Designing a nanobody against a DUF3788 family protein

Target, a DUF3788 family protein from Rhodospirillales: MALFSSADDKNESAAAPVDPAWVRSAKGHFNRLIYLEPDEIGLSGQGGVYVIWHKGVRPQWLYAGSTGDLGRTLVQALDNEDIYSYEPRGGLWCTWSFIRPEYRDGAVLYLRRLLKTVIPPHPGDEIDENKVQPVPVLPPG

Starting nanobody, numbered sequentially along the chain: EVQLVESGGGVVQPGGSLRLSCVASRISVSTLNIAWYRQTPGNQRDWLATIESGGYTNYADSVKGRFTVSRDNAKNTVYLQMNSLRPEDTALYYCRDLSSGYWGQGTLVTVSS

Here is the predicted structure of the unmutated complex.
């Protein structure tokens, strides 16, 4: 499965989930959502798949989605009360992968099922499970 | 919520075998998606194998054919059977509940002659 390049297209015979290379900071940590500066890290106008979670005593995966503009989408997530309400519970964290558009829905579907993300899809972000095949990817971490 | 405790690590010679245990508490292991990872100093944790709540298993290419993940619901335990061990398998081994993201504390495996 060639998440990043069609020239390396491999069939699914290996059955292993693909590592989407979830982005970390230079120190190897995931990013705090509230301190994200998309222009400084080259995110504006870049599409992909993203994951938001909170830490604390009872950490939870909050949301997995795809977008044509990761920078705008992640900053706007702070304006979503369903997401922002978790910031006091241990802080909001995020990561992303520059997965190609044709694989994004499948990866998001797989992640929502595997991680049991607690916030339902936003309006317009639903995935038709009858038309979309899951794309196995490793979770963040 | 869930708590995971790894055990079974130790020192073994190349070519040997070892079985790691991941004992879950507070939640039935039959409902969990559990994965095994390993970590060497200065590196990220590498995924090795997953057993999903429905019983489906999957393996990294580096361990396929040598490692087997399994589950015993009566003991609330997931196992990693490691065969044909090599010095490069030396690492700290973790189990992880993928839905909560919770990690166990790890168990050390050393493969040396």
């Amino acid at each position: 499965m060639a998440l990043f390049s069609s020239a390396d297209d491999k069939n699914e015979s290996a059955a292993a989930p693909v590592d989407p290379a979830w982005v970390r900071s230079a120190k190897g940590h995931f990013n705090r959502l509230i301190y994200l500066e998309p222009d400084e890290i080259g995110l504006s106008g870049q599409g992909g798949v993203y994951v938001i979670w909170h830490k604390g005593v009872r950490p939870q995966w909050l949301y997995a989605g795809s977008t044509g503009d990761l920078g705008r989408t992640l900053v706007q997530a702070l304006d979503n009360e369903d997401i922002y309400s978790y910031e006091p519970r241990g802080g909001l964290w995020c990561t992303w992968s520059f997965i190609r558009p044709e694989y994004r829905d499948g990866a998001v579907l797989y992640l929502r099922r595997l991680l049991k993300t607690v916030i339902p899809p936003h309006p317009g972000d639903e995935i038709d499970e009858n038309k979309v095949q899951p794309v196995p990817v490793l979770p963040p971490g | 919520e869930v708590q995971l405790v790894e055990s079974g690590g130790g020192v073994v010679q190349p070519g040997g075998s070892l079985r790691l245990s991941c004992v879950a508490s507070r939640i039935s292991v039959s409902t969990l998606n559990i994965a095994w990872y390993r970590q060497t100093p200065g590196n990220q944790r590498d995924w090795l194998a997953t057993i999903e709540s429905g019983g489906y298993t999957n393996y990294a290419d580096s361990v396929k054919g040598r490692f087997t993940v399994s589950r015993d619901n009566a003991k609330n335990t997931v196992y990693l059977q490691m065969n044909s061990l090599r010095p490069e398998d030396t690492a700290l081994y973790y189990c992880r509940d993928l839905s909560s993201g919770y990690w166990g504390q790890g168990t050390l495996v050393t493969v040396s002659s």

All structures and binding outcomes described here were computed by a model, and none was measured.

1. The first step changed the binder's asparagine 58 to glutamate and serine 100 to tyrosine. Asn58, in CDR2, lay against target Pro17, while Ser100, in CDR3, grazed target Pro59 and Trp61. The pair was predicted to hurt binding severely, and the starting design remained the incumbent, or best so far. No reliable complex emerged, so the effects of added charge and added bulk could not be separated.

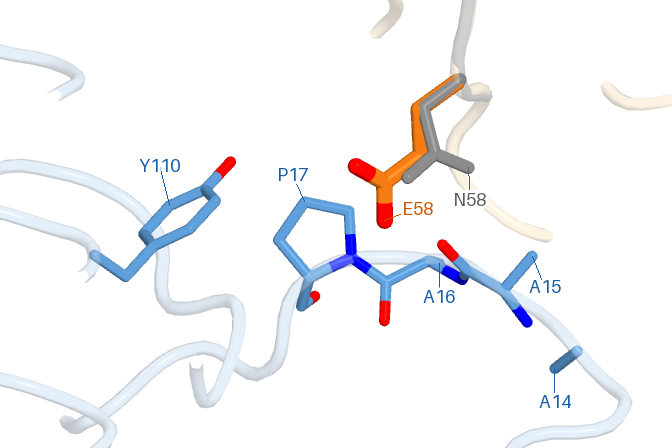
Asparagine 58 to glutamate, overlaid on the earlier pose near target Ala16, Pro17 and Tyr110, with the old side chain gray, the new one orange and target residues blue. Only one of the repeated predictions is pictured each time, with dashes for its possible hydrogen bonds; the text counts only contacts that most of the models share.

2. Next came asparagine 33 to serine in CDR1 and glycine 101 to leucine in CDR3. Asn33 rested on target Leu114 and hydrogen-bonded to its backbone; Gly101 hardly reached target Trp61. With both in place, the binder roughly matched the incumbent in predicted binding, and neither was kept. Ser33 lost the hydrogen bond, while Leu101 settled against target Trp53, Pro59, Gln60 and Trp61, and binder Tyr102 met Pro59. A gain on this largely nonpolar patch may have offset the loss at Leu114.

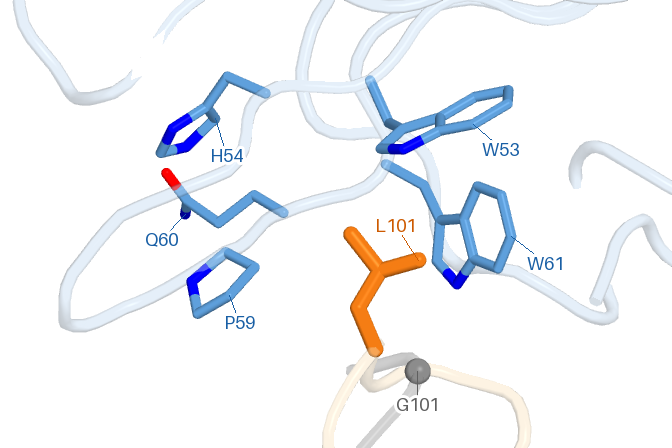
Glycine 101 to leucine, beside target Trp53, Pro59, Gln60 and Trp61.

3. Two CDR2 substitutions followed, glutamate 52 to aspartate and tyrosine 56 to phenylalanine. The old residues only brushed target Tyr110 and Ala15, respectively. In the model, the variant looked like a far worse binder than the incumbent and was dropped. It could not be placed reliably, and such faint original contacts did not explain the loss.

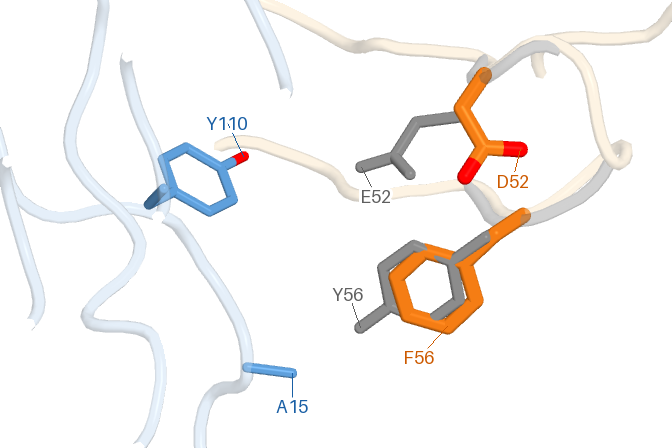
Glutamate 52 to aspartate and tyrosine 56 to phenylalanine, overlaid on the earlier pose near target Ala15 and Tyr110.

4. This step changed leucine 98 to methionine and serine 99 to isoleucine. Both CDR3 residues hydrogen-bonded through their backbones to target Trp61. Leu98 also leaned on target Leu114, while Ser99 bonded to that residue's backbone and lay against target Lys116. Versus the incumbent, the variant was predicted to be much the weaker binder and was discarded. No dependable pose was found; a branched, nonpolar residue at 99 may have crowded the target backbone, though Met98 could also have contributed.

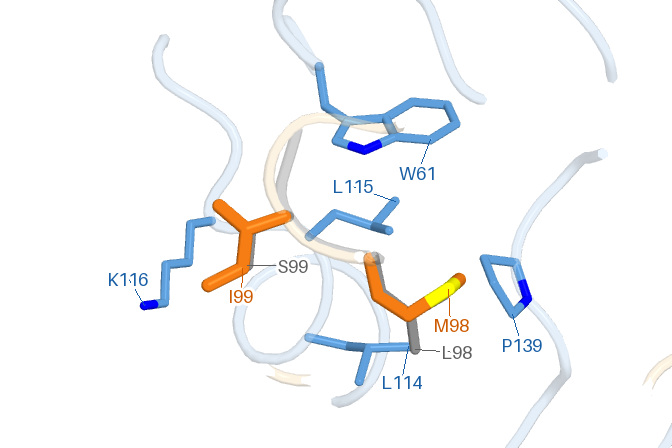
Leucine 98 to methionine and serine 99 to isoleucine, overlaid on the earlier pose near target Trp61, Leu114 and Lys116.

5. Arginine 96 to valine was tried alone. Arg96, at the start of CDR3, hydrogen-bonded to the backbone of target Pro140. After the substitution, the binder was expected to hold the target far more loosely than the incumbent, so arginine stayed. The model gave no trustworthy complex. Valine is short and has no side-chain donor, so it presumably could not secure the target's C-terminal end.

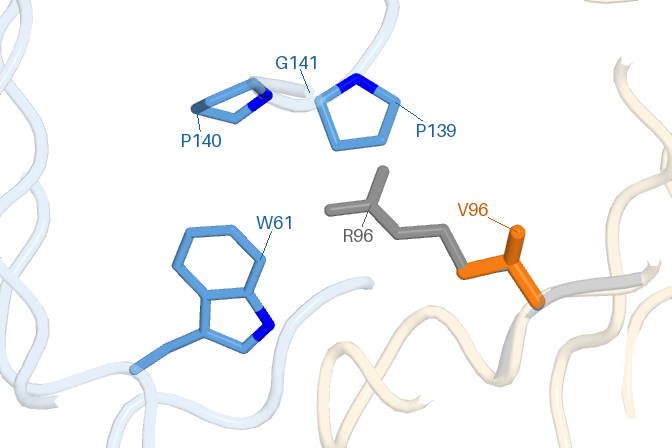
Arginine 96 to valine, overlaid on the earlier pose near target Trp61, Pro139, Pro140 and Gly141.

6. Serine 99 to lysine replaced the small residue lying among target Trp61, Leu114 and Lys116. The model estimated that this greatly diminished binding, and it was rejected. The variant had no convincing pose. Repulsion from target Lys116 was possible, but lysine's length may have been enough.

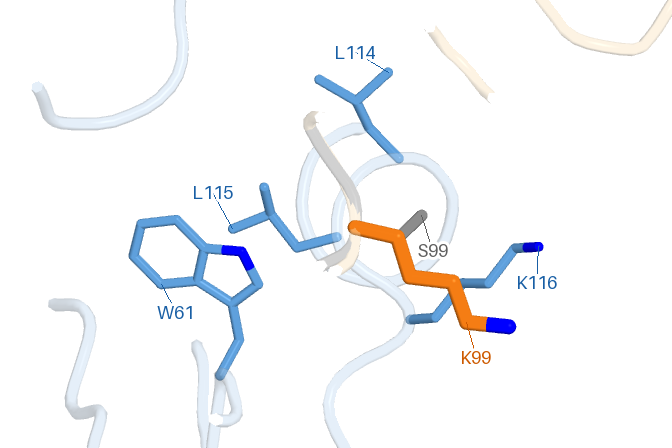
Serine 99 to lysine, overlaid on the earlier pose near target Trp61, Leu114 and Lys116.

7. Serine 99 to leucine put an uncharged side chain in place of the one that bonded to the backbone of target Leu114. When binding was computed, the substitution hurt it badly, and serine was retained. Again the binder could not be confidently positioned. Charge alone therefore seemed an unlikely explanation at this position, leaving bulk or loss of the hydroxyl.

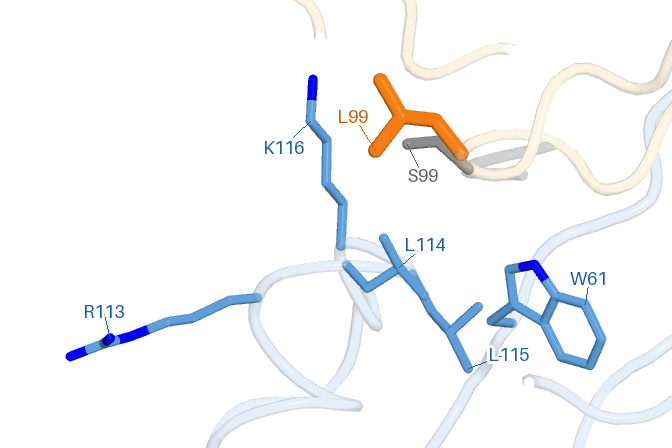
Serine 99 to leucine, overlaid on the earlier pose near target Trp61, Leu114, Leu115 and Lys116.

8. Threonine 57 to lysine, in CDR2, was paired with serine 100 to threonine. Thr57 had no consistent partner, and Ser100 skimmed target Pro59 and Trp61. With these in place, the binder outperformed the incumbent in the prediction and replaced it. Lys57 made a backbone-to-backbone hydrogen bond with target Ser13, while Thr100 touched as lightly as serine had. Binder Glu52 also came against target Leu114, and binder Tyr102 against target Pro59. Since none of the gained contacts used a new side chain, the loops may have settled differently, but neither substitution could be credited alone.

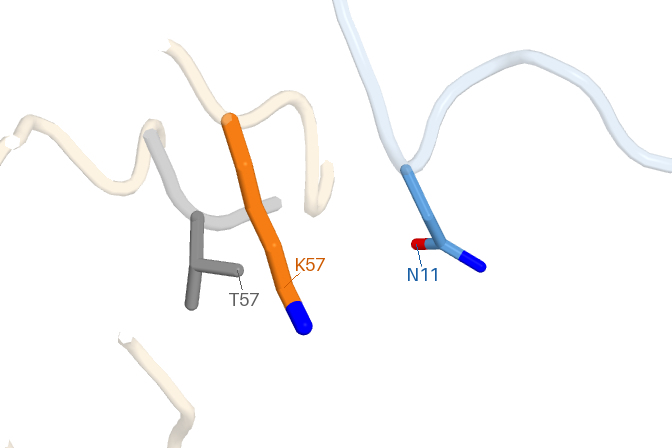
Threonine 57 to lysine, near target Asn11.

9. Serine 99 to tryptophan was made in the new incumbent, where Ser99 kept its backbone bond to target Trp61 and its contact with target Lys116. The modelled variant looked like a much worse binder and was set aside. It yielded no reliable complex. Ser99 no longer showed its bond to target Leu114 in this background, which pointed to limited room as the common problem.

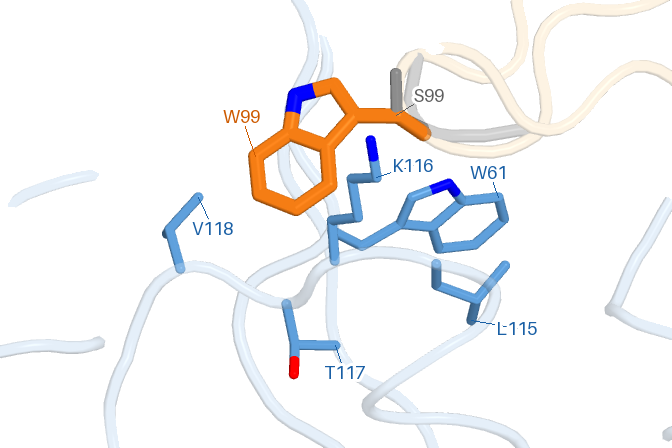
Serine 99 to tryptophan, overlaid on the earlier pose near target Trp61, Leu115 and Lys116.

10. The next step changed asparagine 58 to aspartate and leucine 98 to tryptophan. Asn58 now hydrogen-bonded to target Ser13 as well as touching Pro17; Leu98 still engaged target Trp61 and Leu114. Versus the incumbent, the variant was computed to be far weaker and was not carried forward. Its placement was uncertain. The indole may have been too large, or an acid at 58 unwelcome, as was also possible in step 1.

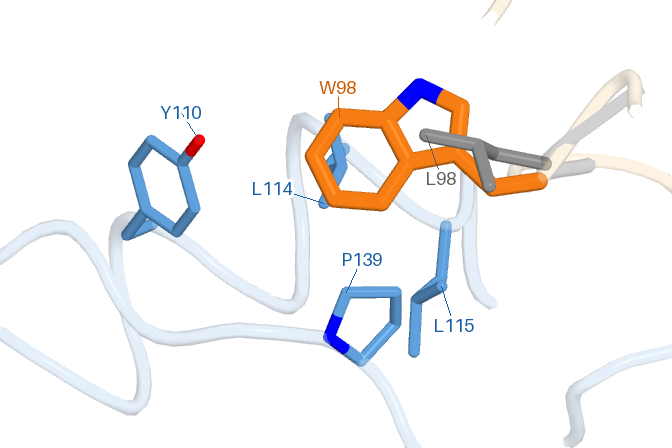
Leucine 98 to tryptophan, overlaid on the earlier pose near target Tyr110, Leu114 and Pro139.

11. Glycine 101 to proline altered a residue that made only glancing contact with target Trp61. Afterwards, the binder was predicted to hold the target far more tightly, and it became the incumbent. Pro101 nestled against target Trp53, Pro59, Gln60 and Trp61. In the framework, Glu1 regained a salt bridge to target Arg58, and Gln44 its hydrogen bond and packing with target Arg24, all seen in the starting design. Binder Glu52 lost its packing against target Leu114, and Ser99 its bond to target Trp61. Leucine had reached the same patch in step 2, albeit alongside another substitution; proline probably both covered it and stiffened CDR3.

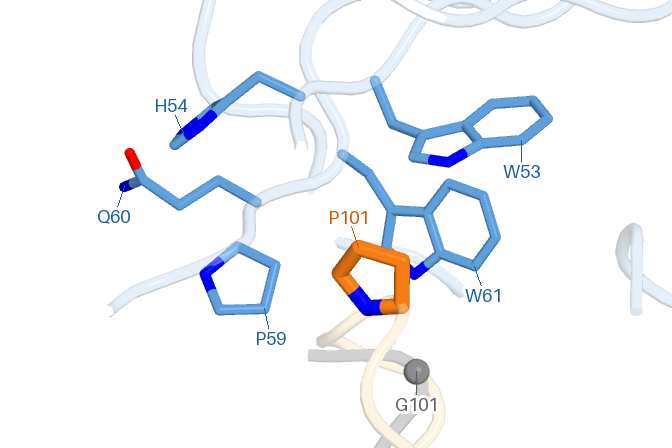
Glycine 101 to proline, beside target Trp53, Pro59, Gln60 and Trp61.

12. Threonine 31 to serine, in CDR1, came with glutamate 52 to glutamine. The Thr31 backbone hydrogen-bonded to target Lys116, and Glu52 grazed target Tyr110. The model estimated that the pair diminished binding, so the incumbent stood. Ser31 kept the bond, Gln52 brushed target Tyr110 and Leu114, and binder Tyr56 gained contact with target Asn11. These contacts did not account for the decline.

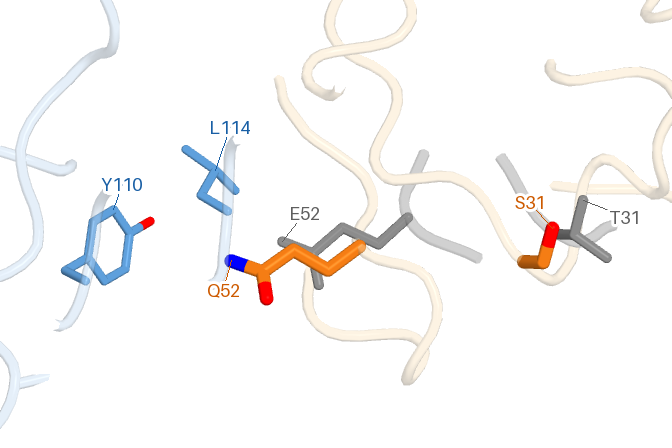
Threonine 31 to serine and glutamate 52 to glutamine, with target Tyr110 and Leu114.

13. This step changed asparagine 58 to leucine and proline 101 to tryptophan. Asn58 lay on target Ala16 and Pro17, and Pro101 on the patch around target Trp53 and Trp61. In the computed evaluation, the pair hurt binding greatly and was dropped. Leu58 retained only Pro17. Trp101 left target Gln60 but spread to Phe30, Pro140 and Gly141, while binder Trp103 lost Gly141 and binder Glu52 bonded to target Tyr110. The wider reach may have cost loop rigidity and displaced Trp103, although Leu58 could share the blame.

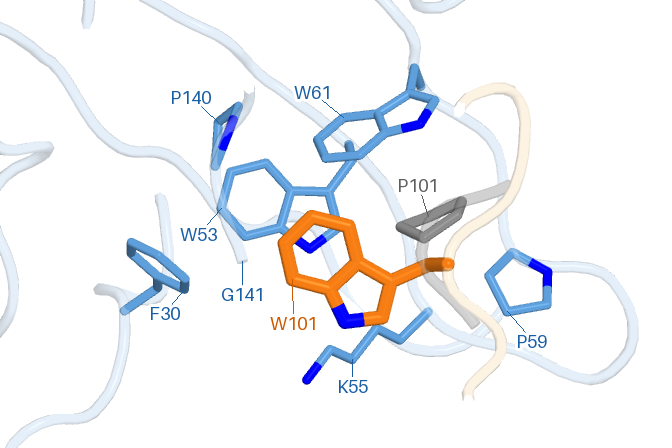
Proline 101 to tryptophan, among target Phe30, Trp53, Trp61, Pro140 and Gly141.

14. Lysine 57 to threonine, a reversion, was combined with tyrosine 102 to methionine in CDR3. Lys57 by now had no lasting target contact, and Tyr102 only just reached target Pro59. With both in place, the binder was predicted to outperform the incumbent and succeeded it. Thr57 also lacked a steady partner, whereas Met102 fitted against Pro59. Flexible, nonpolar methionine plausibly suited the proline ring, though its effect was not isolated.

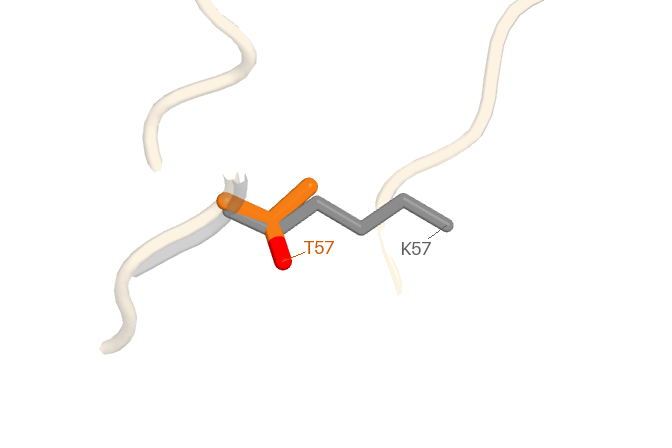
Lysine 57 to threonine, with no target residue close enough to draw.

15. Arginine 96 to glutamine placed a shorter, neutral side chain where arginine bonded to the backbone of target Pro140. In the model, this variant looked like a far worse binder and was rejected. Gln96 lost that bond and merely grazed target Trp61. A backbone bond that binder Thr100 had by then formed with Trp61 also vanished, although framework Arg45 gained one to the backbone of target Gly141. Together with step 5, this suggested that arginine's reach, and perhaps its charge, mattered more than polarity alone.

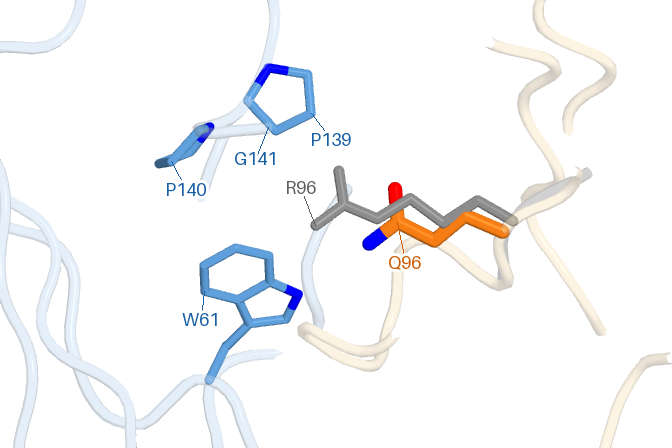
Arginine 96 to glutamine, near target Trp61, Pro139, Pro140 and Gly141.

16. Leucine 98 to isoleucine was paired with serine 99 to threonine. Leu98 bonded to target Trp61 and rested on Leu114, while Ser99 lay against target Lys116. Versus the incumbent, the variant was expected to be much the weaker binder and was not kept. Those contacts survived, and Ile98 and Thr99 additionally reached target Pro139 and Leu115, respectively. However, binder Thr31 and Thr100 lost their backbone bonds to target Lys116 and Trp61, and binder Asn33 came off Leu114. Adjacent side chains branching close to the backbone may have shifted the loop and its neighbours.

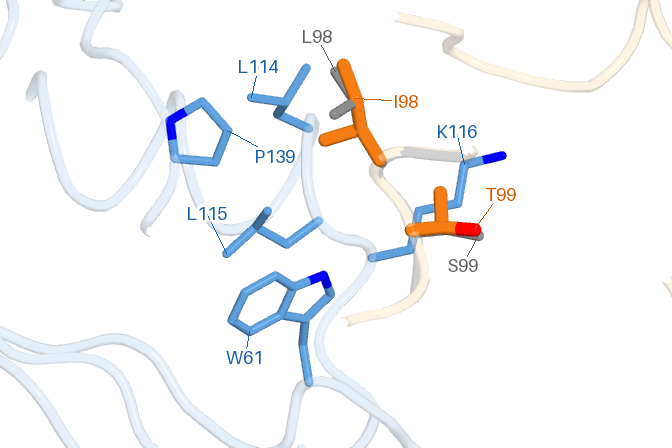
Leucine 98 to isoleucine and serine 99 to threonine, near target Trp61, Leu114, Leu115, Lys116 and Pro139.

The best design overall came from step 14 and was predicted to bind far better than the start, with a confidently modelled interface. It carried serine 100 to threonine, glycine 101 to proline and tyrosine 102 to methionine.

Final nanobody: EVQLVESGGGVVQPGGSLRLSCVASRISVSTLNIAWYRQTPGNQRDWLATIESGGYTNYADSVKGRFTVSRDNAKNTVYLQMNSLRPEDTALYYCRDLSTPMWGQGTLVTVSS

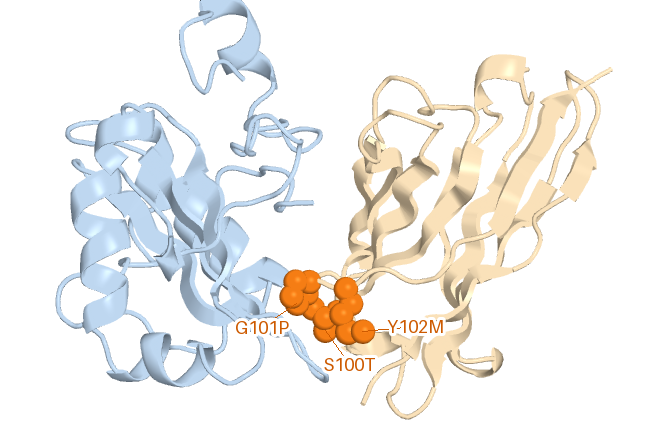
The final complex, with the target pale blue, the binder pale orange and side chains that differ from the start as orange spheres.

For this target, the predictions favored an interface carried by CDR3. It called for a long, positive Arg96 reaching the backbone of target Pro140, a nonpolar Leu98 against target Leu114, and a small Ser99 beside target Lys116, with the backbones of Leu98 and Thr100 bonding to target Trp61. The clearest gain was a compact, rigid Pro101 on the patch formed by target Trp53, Pro59, Gln60 and Trp61, with Met102 alongside. Around this core, binder Thr31 and Asn33 met target Lys116 and Leu114, and Asn58 met target Pro17. The framework took part too, with Gln44 on target Arg24, Trp47 on target Pro17 and Leu138, and Trp103 on target Gly141.

The predictions argued most directly against shortening residue 96 or enlarging residue 99. Tryptophan at 101 and replacements at 52, 58 and 98 were also disfavored, though only tested in pairs. Reaching more of the target was not favored in itself, particularly where existing contacts were lost in exchange.